Editing a nanobody against TATDN1

The target was the deoxyribonuclease TATDN1, or possibly one domain of it, and the binder was a nanobody.

Target sequence: MNIASKLIRMKLIDIGANLTDPVFRGIYRGKQKHCDDFEDVLHRGFNVGIEKLIVTGGSLTESMKSIEVCADNPKLFCTVGCHPTRCDEFKADPEYFSKLKSLLTCDKVVAIGECGLDYDRLNFCAKDVQLEYFDRQFELAKQTKLPMFLHCRNSHSDFVNIMKRHRGDIVGGVVHSFTGTA

Starting nanobody: QVQLVESGGGLAKPGGSLRLSCVATGTSVRRALAGWYRQAPGKDRELVAEIDKHGRISYADSVKGRFTISRDDAKNAVYLQMSDLKSEDTAVYYCNIIIITRSRGTLSIYSYWGQGTRVTVSS

Structure prediction before any mutation:
Amino acid sequence: MNIASKLIRMKLIDIGANLTDPVFRGIYRGKQKHCDDFEDVLHRGFNVGIEKLIVTGGSLTESMKSIEVCADNPKLFCTVGCHPTRCDEFKADPEYFSKLKSLLTCDKVVAIGECGLDYDRLNFCAKDVQLEYFDRQFELAKQTKLPMFLHCRNSHSDFVNIMKRHRGDIVGGVVHSFTGTA
Amino acid sequence: QVQLVESGGGLAKPGGSLRLSCVATGTSVRRALAGWYRQAPGKDRELVAEIDKHGRISYADSVKGRFTISRDDAKNAVYLQMSDLKSEDTAVYYCNIIIITRSRGTLSIYSYWGQGTRVTVSS
């Protein structure tokens, strides 16, 4: 078995890359310097054997930006969803859920997410709101048969209860764990 | 200018049927997420049914098995066949179309609403 053949069989997918962050587009303090950081990040990732990247969407707006970033790059794919800290946006726009759903027809979307619960961040979005709209986003996965990119922080009991409620309706998921302290 | 014109509302008896129609002009329903919402007096507007450009359909639990959404691309229309009507189905029904466009690499979402058609279910 040669090395090139072995590398072709290895598909590395970087999940959770936040390529919509303005810093990756060369924007700092509202000033556009240039876009070379974005292409440079992609270049480094692909040079170490990453074949595909999944750009996470954490809100309606970020999901739209993720699709834009991915549209003309064959190695980029994205998620559509609403992060637990952004779920008040569902209440602010009665069409929010339908708008998220509309994005799921875009071919670059490969997962529902990032969505879930974050009880370290209840000041951004109240517990009851997070629970309601995490539960609602399973409808998106059920209808599309897409896997889920999930967030669970200091919320294990409620997270497991909701996952059990929907176990038969999803094809799979990846839980994105907290990697630091607030 | 996009316009959505609903029709087919009216008075029905419990157990009866109505067919709502939504005809769009100025845009195409073929590439849209199209849906029906309803708003009963004193209640928030709620999704009843929707269909995406790939033909994937979702229904509110309260109408599953009784209502059917469909789309006719040639007539540029969206339909809601309502059967086994109940008094709780009384509401103003609104057609909604959500369109995604891409121009110069930027996505935009446009949402369009009809003026509504009233459905009353009473004995």

The site was largely helical, taking in the target's Met64 to Asp72, Glu95 to Thr105, and the surface around Gln143. Numbering runs sequentially along each chain, without an antibody scheme, and every edit was made to the nanobody. All structures and binding effects here came from calculation rather than experiment.

Trial 1 made Asp52→Pro and Ser58→Gly in CDR2 of the starting design. Asp52 had rested on the target's Thr105, and Ser58 had hydrogen-bonded to its Lys101. Computed binding went down. Pro52 only grazed target Gln143 and Gly58 had no stable partner. The nanobody's His54 also lost target Thr105, while its Arg56 came near the like-charged target Lys145, suggesting that the loop had shifted unfavorably.

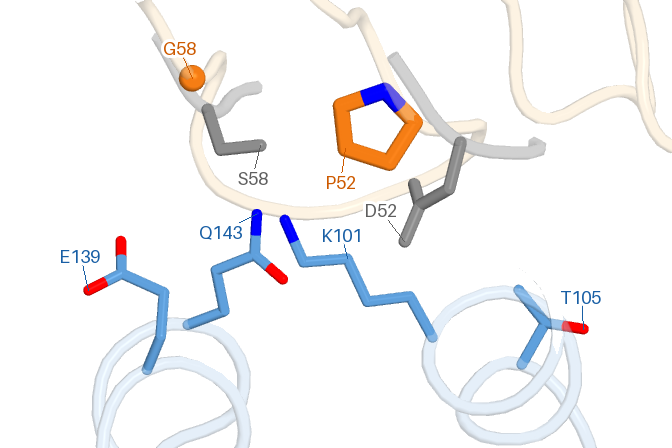
Ser58→Gly and Asp52→Pro near target Lys101, Thr105 and Gln143, with old side chains gray, new ones orange and target residues blue. Each close-up shows one of several predicted models, with close polar atoms joined by dashes; the text follows the consensus of the predictions, so the two can differ.

Trial 2 combined Leu33→His, Glu50→Thr, Ile98→Leu and Leu107→Gln. On the target, Leu33 had touched Lys101 and Ser102, Glu50 had formed a salt bridge with Lys101, and Ile98 had lain against Ser98. Leu107 had covered target Met64, Ile67 and Glu68, with a backbone hydrogen bond to Glu68. The set was predicted to be very harmful. No reliable pose emerged; removing a charge pair while making two hydrophobic contacts polar may have been too much.

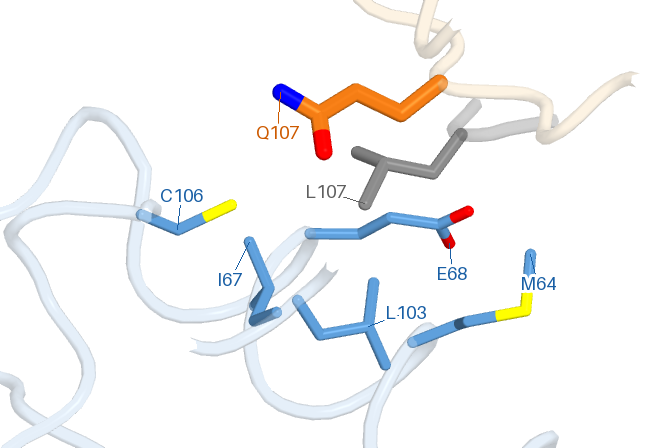
Leu107→Gln beside target Met64, Ile67 and Glu68.

Trial 3 tried Asp52→Ser, Ser58→Tyr, Ile98→Pro and Arg102→Lys. The first three positions had met target Thr105, Lys101 and Ser98, respectively, and Arg102 had paired with target Asp72. This variant was far inferior by the score and could not be placed with confidence. Proline may have distorted the base of CDR3, but the edits could not be separated.

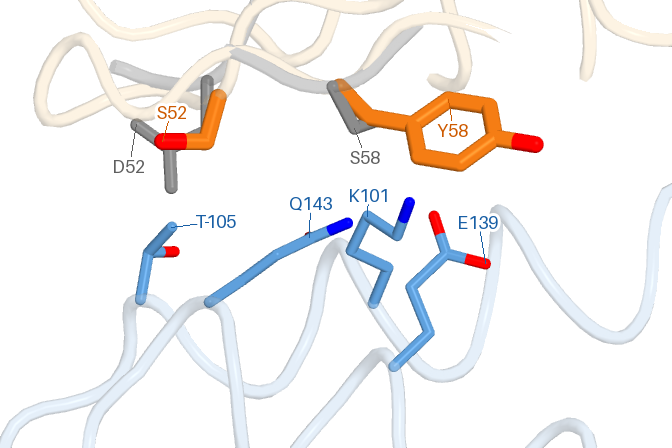
Ser58→Tyr and Asp52→Ser near target Lys101, Thr105 and Gln143.

In trial 4 the edits were Leu33→Tyr, Asn96→Ile, Ile100→Arg and Ile109→Thr. Leu33 had sat against target Lys101 and Ser102, and Asn96 had brushed target Glu95. Ile100 had contacted the target's Ser102 and Leu103, and Ile109 its Met64, Lys99 and Leu103. Computed binding fell sharply, leaving the pose uncertain. Charged or polar replacements for both isoleucines plausibly spoiled the hydrophobic cover over target Leu103.

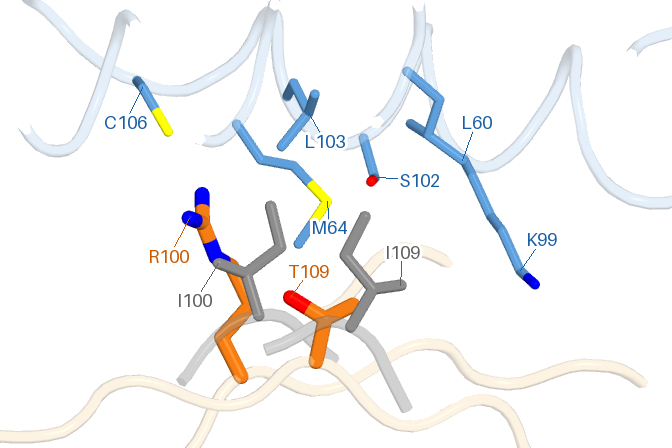
Ile109→Thr and Ile100→Arg around target Met64, Lys99, Ser102 and Leu103.

Trial 5 paired Arg102→Leu with Leu107→Trp, changing the partner of target Asp72 and the residue lying over target Met64, Ile67 and Glu68. Together they were predicted to do great harm, and no trustworthy complex resulted. Leucine cannot form a salt bridge, and tryptophan may have been too bulky against the helix.

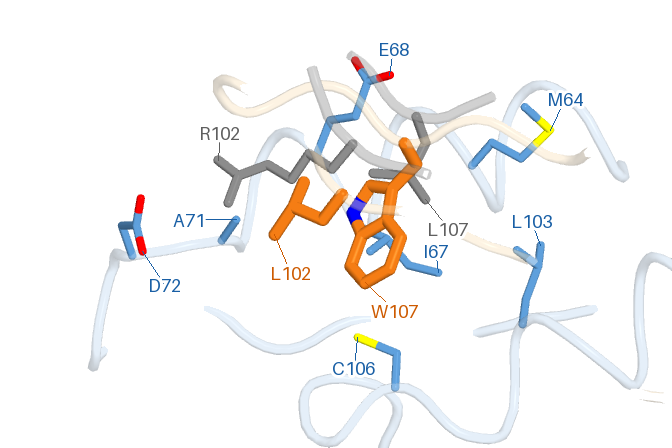
Leu107→Trp and Arg102→Leu facing target Met64, Ile67, Glu68 and Asp72.

Ile109→Lys and Ser111→Gly made up trial 6. Ile109 had fitted among target Met64, Lys99 and Leu103, while Ser111 had hydrogen-bonded to target Glu95. By the score, the result was much inferior. Without a dependable pose, I could only infer that a positive charge suited this greasy patch beside target Lys99 poorly, or that the serine hydroxyl was missed.

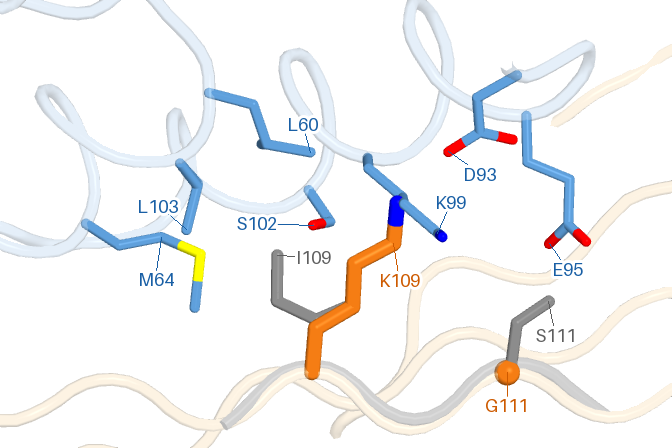
Ile109→Lys and Ser111→Gly near target Met64, Glu95, Lys99 and Leu103.

Trial 7 introduced Arg56→Tyr, Ser58→Leu, Gly105→Glu and Thr106→Leu. Arg56 had hydrogen-bonded to the backbone of target Leu104, and Ser58 to target Lys101; the other two had only skimmed target Glu68. Computed binding dropped steeply, and the binding mode was unresolved. Losing the CDR2 hydrogen bonds or placing an acid near target Glu68 could each have contributed.

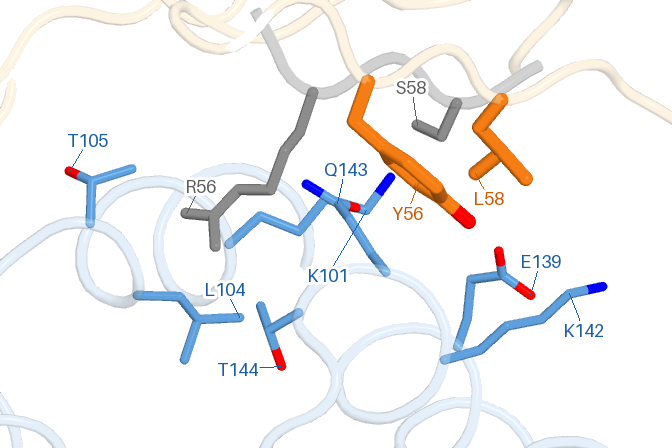
Arg56→Tyr and Ser58→Leu near target Lys101, Leu104 and Gln143.

Trial 8 made His54→Phe and Leu107→Val. His54 had leaned on target Thr105 and hydrogen-bonded to its backbone, and Leu107 had spanned target Met64, Ile67 and Glu68. The pair was predicted to be helpful and became the running best. Phe54 kept the packing without the hydrogen bond, and Val107 kept all of leucine's contacts, including the backbone bond. The nanobody's Arg56 gained packing against target Thr144, and its Arg102 against target Ala71, while Glu50 lost its packing on target Lys101 but retained the salt bridge. The loops may have seated more snugly, though neither edit could be credited alone.

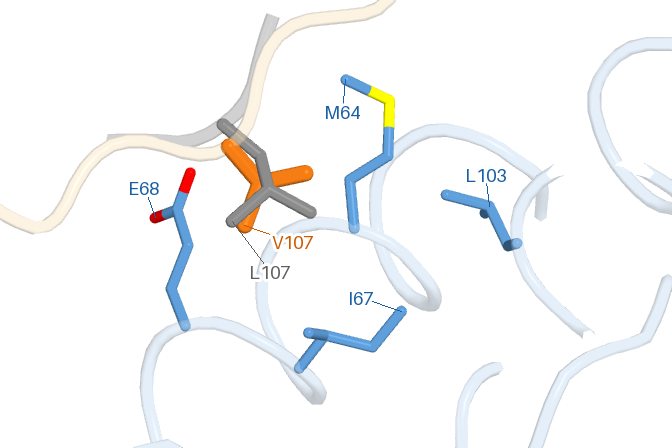
Leu107→Val against target Met64, Ile67, Glu68 and Leu103.

Trial 9 applied Glu50→Gln and Lys53→Leu to this new running best. Glu50 had both the salt bridge to target Lys101 and a hydrogen bond to target Ser98, and Lys53 had touched target Thr105. Computed binding went down a long way. Gln50 hydrogen-bonded to both of glutamate's partners and Leu53 still met the threonine, but the nanobody's Leu33, Asp52 and Arg56 each lost a packing contact. The likeliest reading was that a neutral hydrogen bond could not replace the charge pair, although the leucine may have contributed.

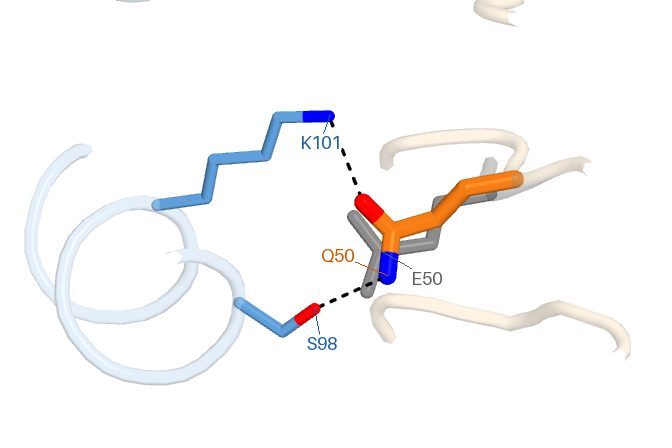
Glu50→Gln beside target Ser98 and Lys101.

Trial 10 tested Ile57→Leu and Val107→Pro. Ile57 had just reached target Gln143, while Val107 had packed along the helix and bonded through its backbone to target Glu68. The variant proved markedly inferior by the score. Leu57 behaved like isoleucine, and Pro107 kept the packing but lost the hydrogen bond, as might be expected of a residue with no backbone NH. That loss probably mattered, as may the contacts that Asp52 and Arg102 lost with target Thr105 and Ala71.

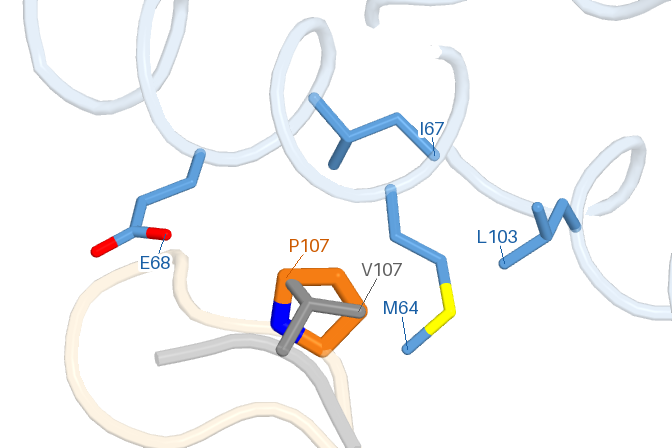
Val107→Pro against target Met64, Ile67 and Glu68.

Trial 11 brought together Lys53→Arg, Arg56→Ser, Ser58→Trp and Ser111→Gln. On the target, Lys53 had touched Thr105 and Arg56 had touched Thr144; Ser58 had hydrogen-bonded to Lys101 and Gln143, and Ser111 to Glu95. The predicted harm was severe, with no convincing placement of the nanobody. Tryptophan may have crowded a spot suited to a small polar group, among other possible causes.

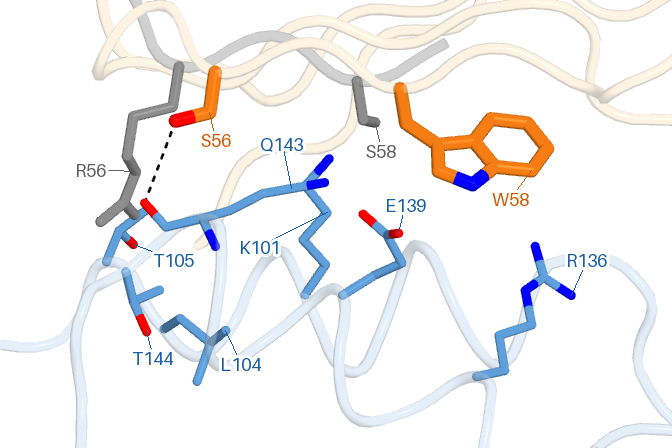
Ser58→Trp and Arg56→Ser near target Lys101, Gln143 and Thr144.

For trial 12, the edits were Leu33→Phe, Phe54→Ile, Ser58→Ala and Ile98→Val. Leu33 and Ile98 had together covered target Ser98, Lys99, Lys101 and Ser102. Phe54 had lain on target Thr105, and Ser58 had bonded to target Lys101 and Gln143. Computed binding plunged, and the pose became unreliable. The three hydrophobic swaps perhaps upset a close fit, and alanine lacked the serine's hydroxyl.

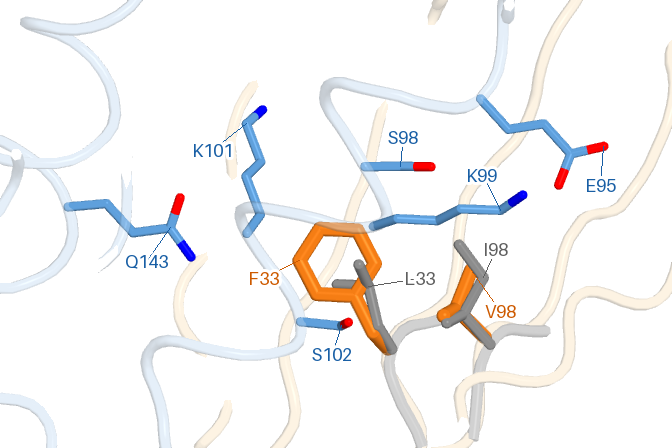
Leu33→Phe and Ile98→Val over target Ser98, Lys99, Lys101 and Ser102.

Trial 13 made Arg56→Ile and Val107→Ile, at the contact with target Thr144 and the one with target Met64, Ile67 and Glu68. These were predicted to be strongly harmful. Ile56 packed against target Gln143 instead, and Ile107 kept the backbone bond but lost target Met64. The nanobody's Arg102 left target Ala71, although Glu50 regained packing on target Lys101. Since leucine had fitted at position 107, size alone was an unlikely cause; side-chain shape or the missing arginine may have mattered more.

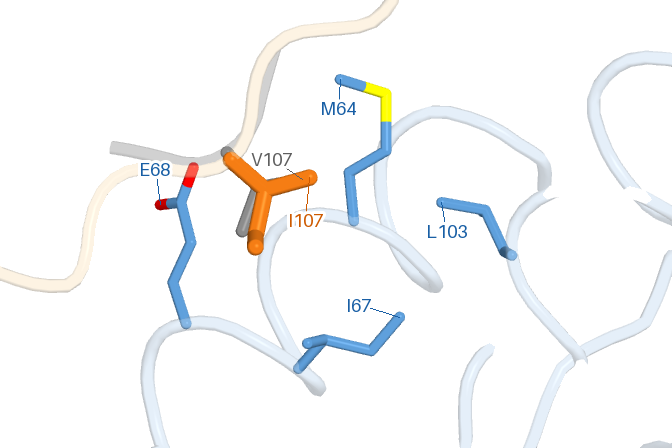
Val107→Ile beside target Met64, Ile67 and Glu68.

Trial 14 combined Ile57→Thr, Ile100→Val, Ser103→Arg and Thr106→Ile. Ile100 had packed against target Ser102 and Leu103. Ile57 and Thr106 had only grazed target Gln143 and Glu68, and Ser103 had no lasting partner. The variant was superior by the score, and all four edits were carried forward. Val100 kept both contacts, Ile106 remained peripheral, and neither Thr57 nor Arg103 engaged the target steadily. The nanobody's Ile98 gained target Ser102, perhaps because valine allowed a closer approach, but the contacts explained little of the gain.

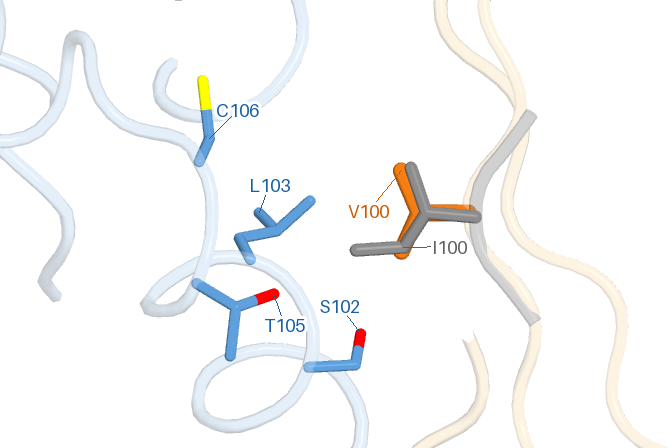
Ile100→Val next to target Ser102 and Leu103.

Trial 15 tried Ile106→Thr and Ser108→Thr on that design, at positions that had brushed target Glu68 and Met64, respectively. The pair was predicted to be harmless, with no real gain, so the running best stood. Both threonines remained marginal contacts. The reversal at position 106 suggested that isoleucine there had contributed little to the previous improvement.

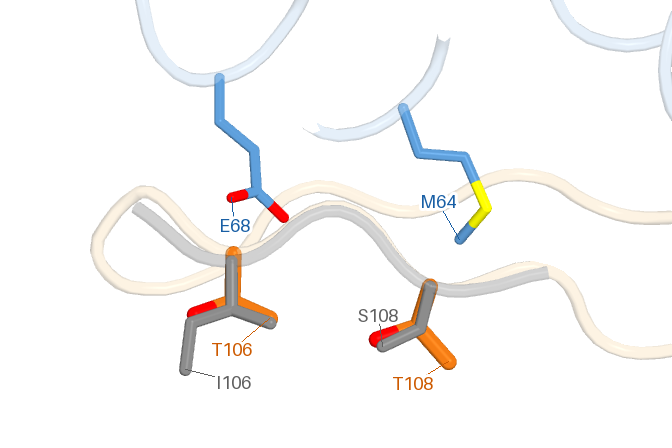
Ile106→Thr and Ser108→Thr near target Met64 and Glu68.

Trial 16 made Lys53→Pro and Val107→Ser. Lys53 had rested on target Thr105, and Val107 on target Met64, Ile67 and Glu68. Computed binding declined drastically, and no credible pose was found. Serine offered little hydrophobic surface to the helix, and proline may have bent CDR2.

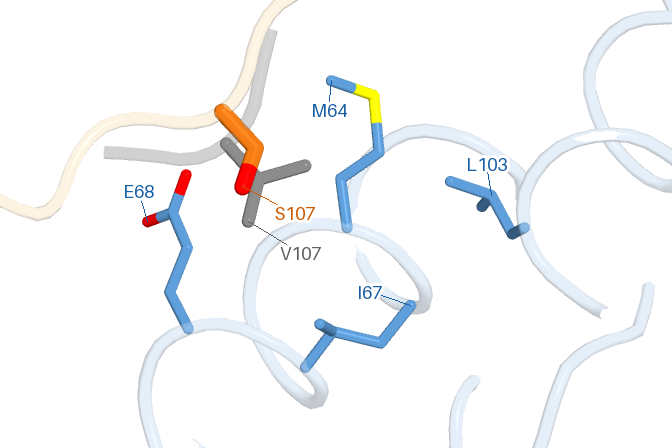
Val107→Ser facing target Met64, Ile67 and Glu68.

The best design overall came from trial 14, carrying His54→Phe, Ile57→Thr, Ile100→Val, Ser103→Arg, Thr106→Ile and Leu107→Val. It was superior to the start by the score, and its interface was modelled with confidence.

Final nanobody: QVQLVESGGGLAKPGGSLRLSCVATGTSVRRALAGWYRQAPGKDRELVAEIDKFGRTSYADSVKGRFTISRDDAKNAVYLQMSDLKSEDTAVYYCNIIIVTRRRGIVSIYSYWGQGTRVTVSS

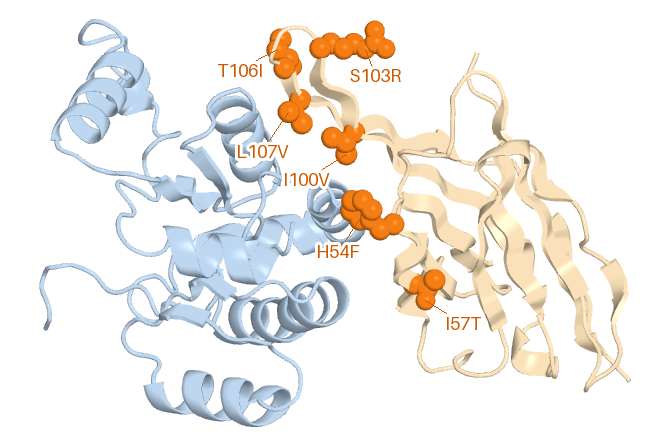
The final complex, with the target pale blue, the nanobody pale orange and side chains that differ from the start as orange spheres.

The predictions favored compact aliphatic side chains in CDR3 against the target's Met64, Ile67 and Leu103: valine at nanobody positions 100 and 107 and isoleucine at 109, with the backbone of 107 free to bond to target Glu68. The nanobody's Leu33 and Ile98 covered the helix around target Ser98 and Ser102, its Asp52, Lys53 and Phe54 gathered on target Thr105, and its Arg56 lay against target Thr144. Around that packing, the favored designs kept an acid at position 50 and a serine at 58 for target Lys101, an arginine at 102 for target Asp72, and a serine at 111 for target Glu95. The framework's Tyr37 and Trp113 added contacts with target Ser98 and Glu95.

Because edits always came in groups, the warnings apply less firmly to any single position. The predictions argued against prolines at loop contacts, polar or bulky residues on the hydrophobic patch, and loss of either salt bridge, while leaving more freedom at peripheral nanobody positions such as 57, 103, 106 and 108.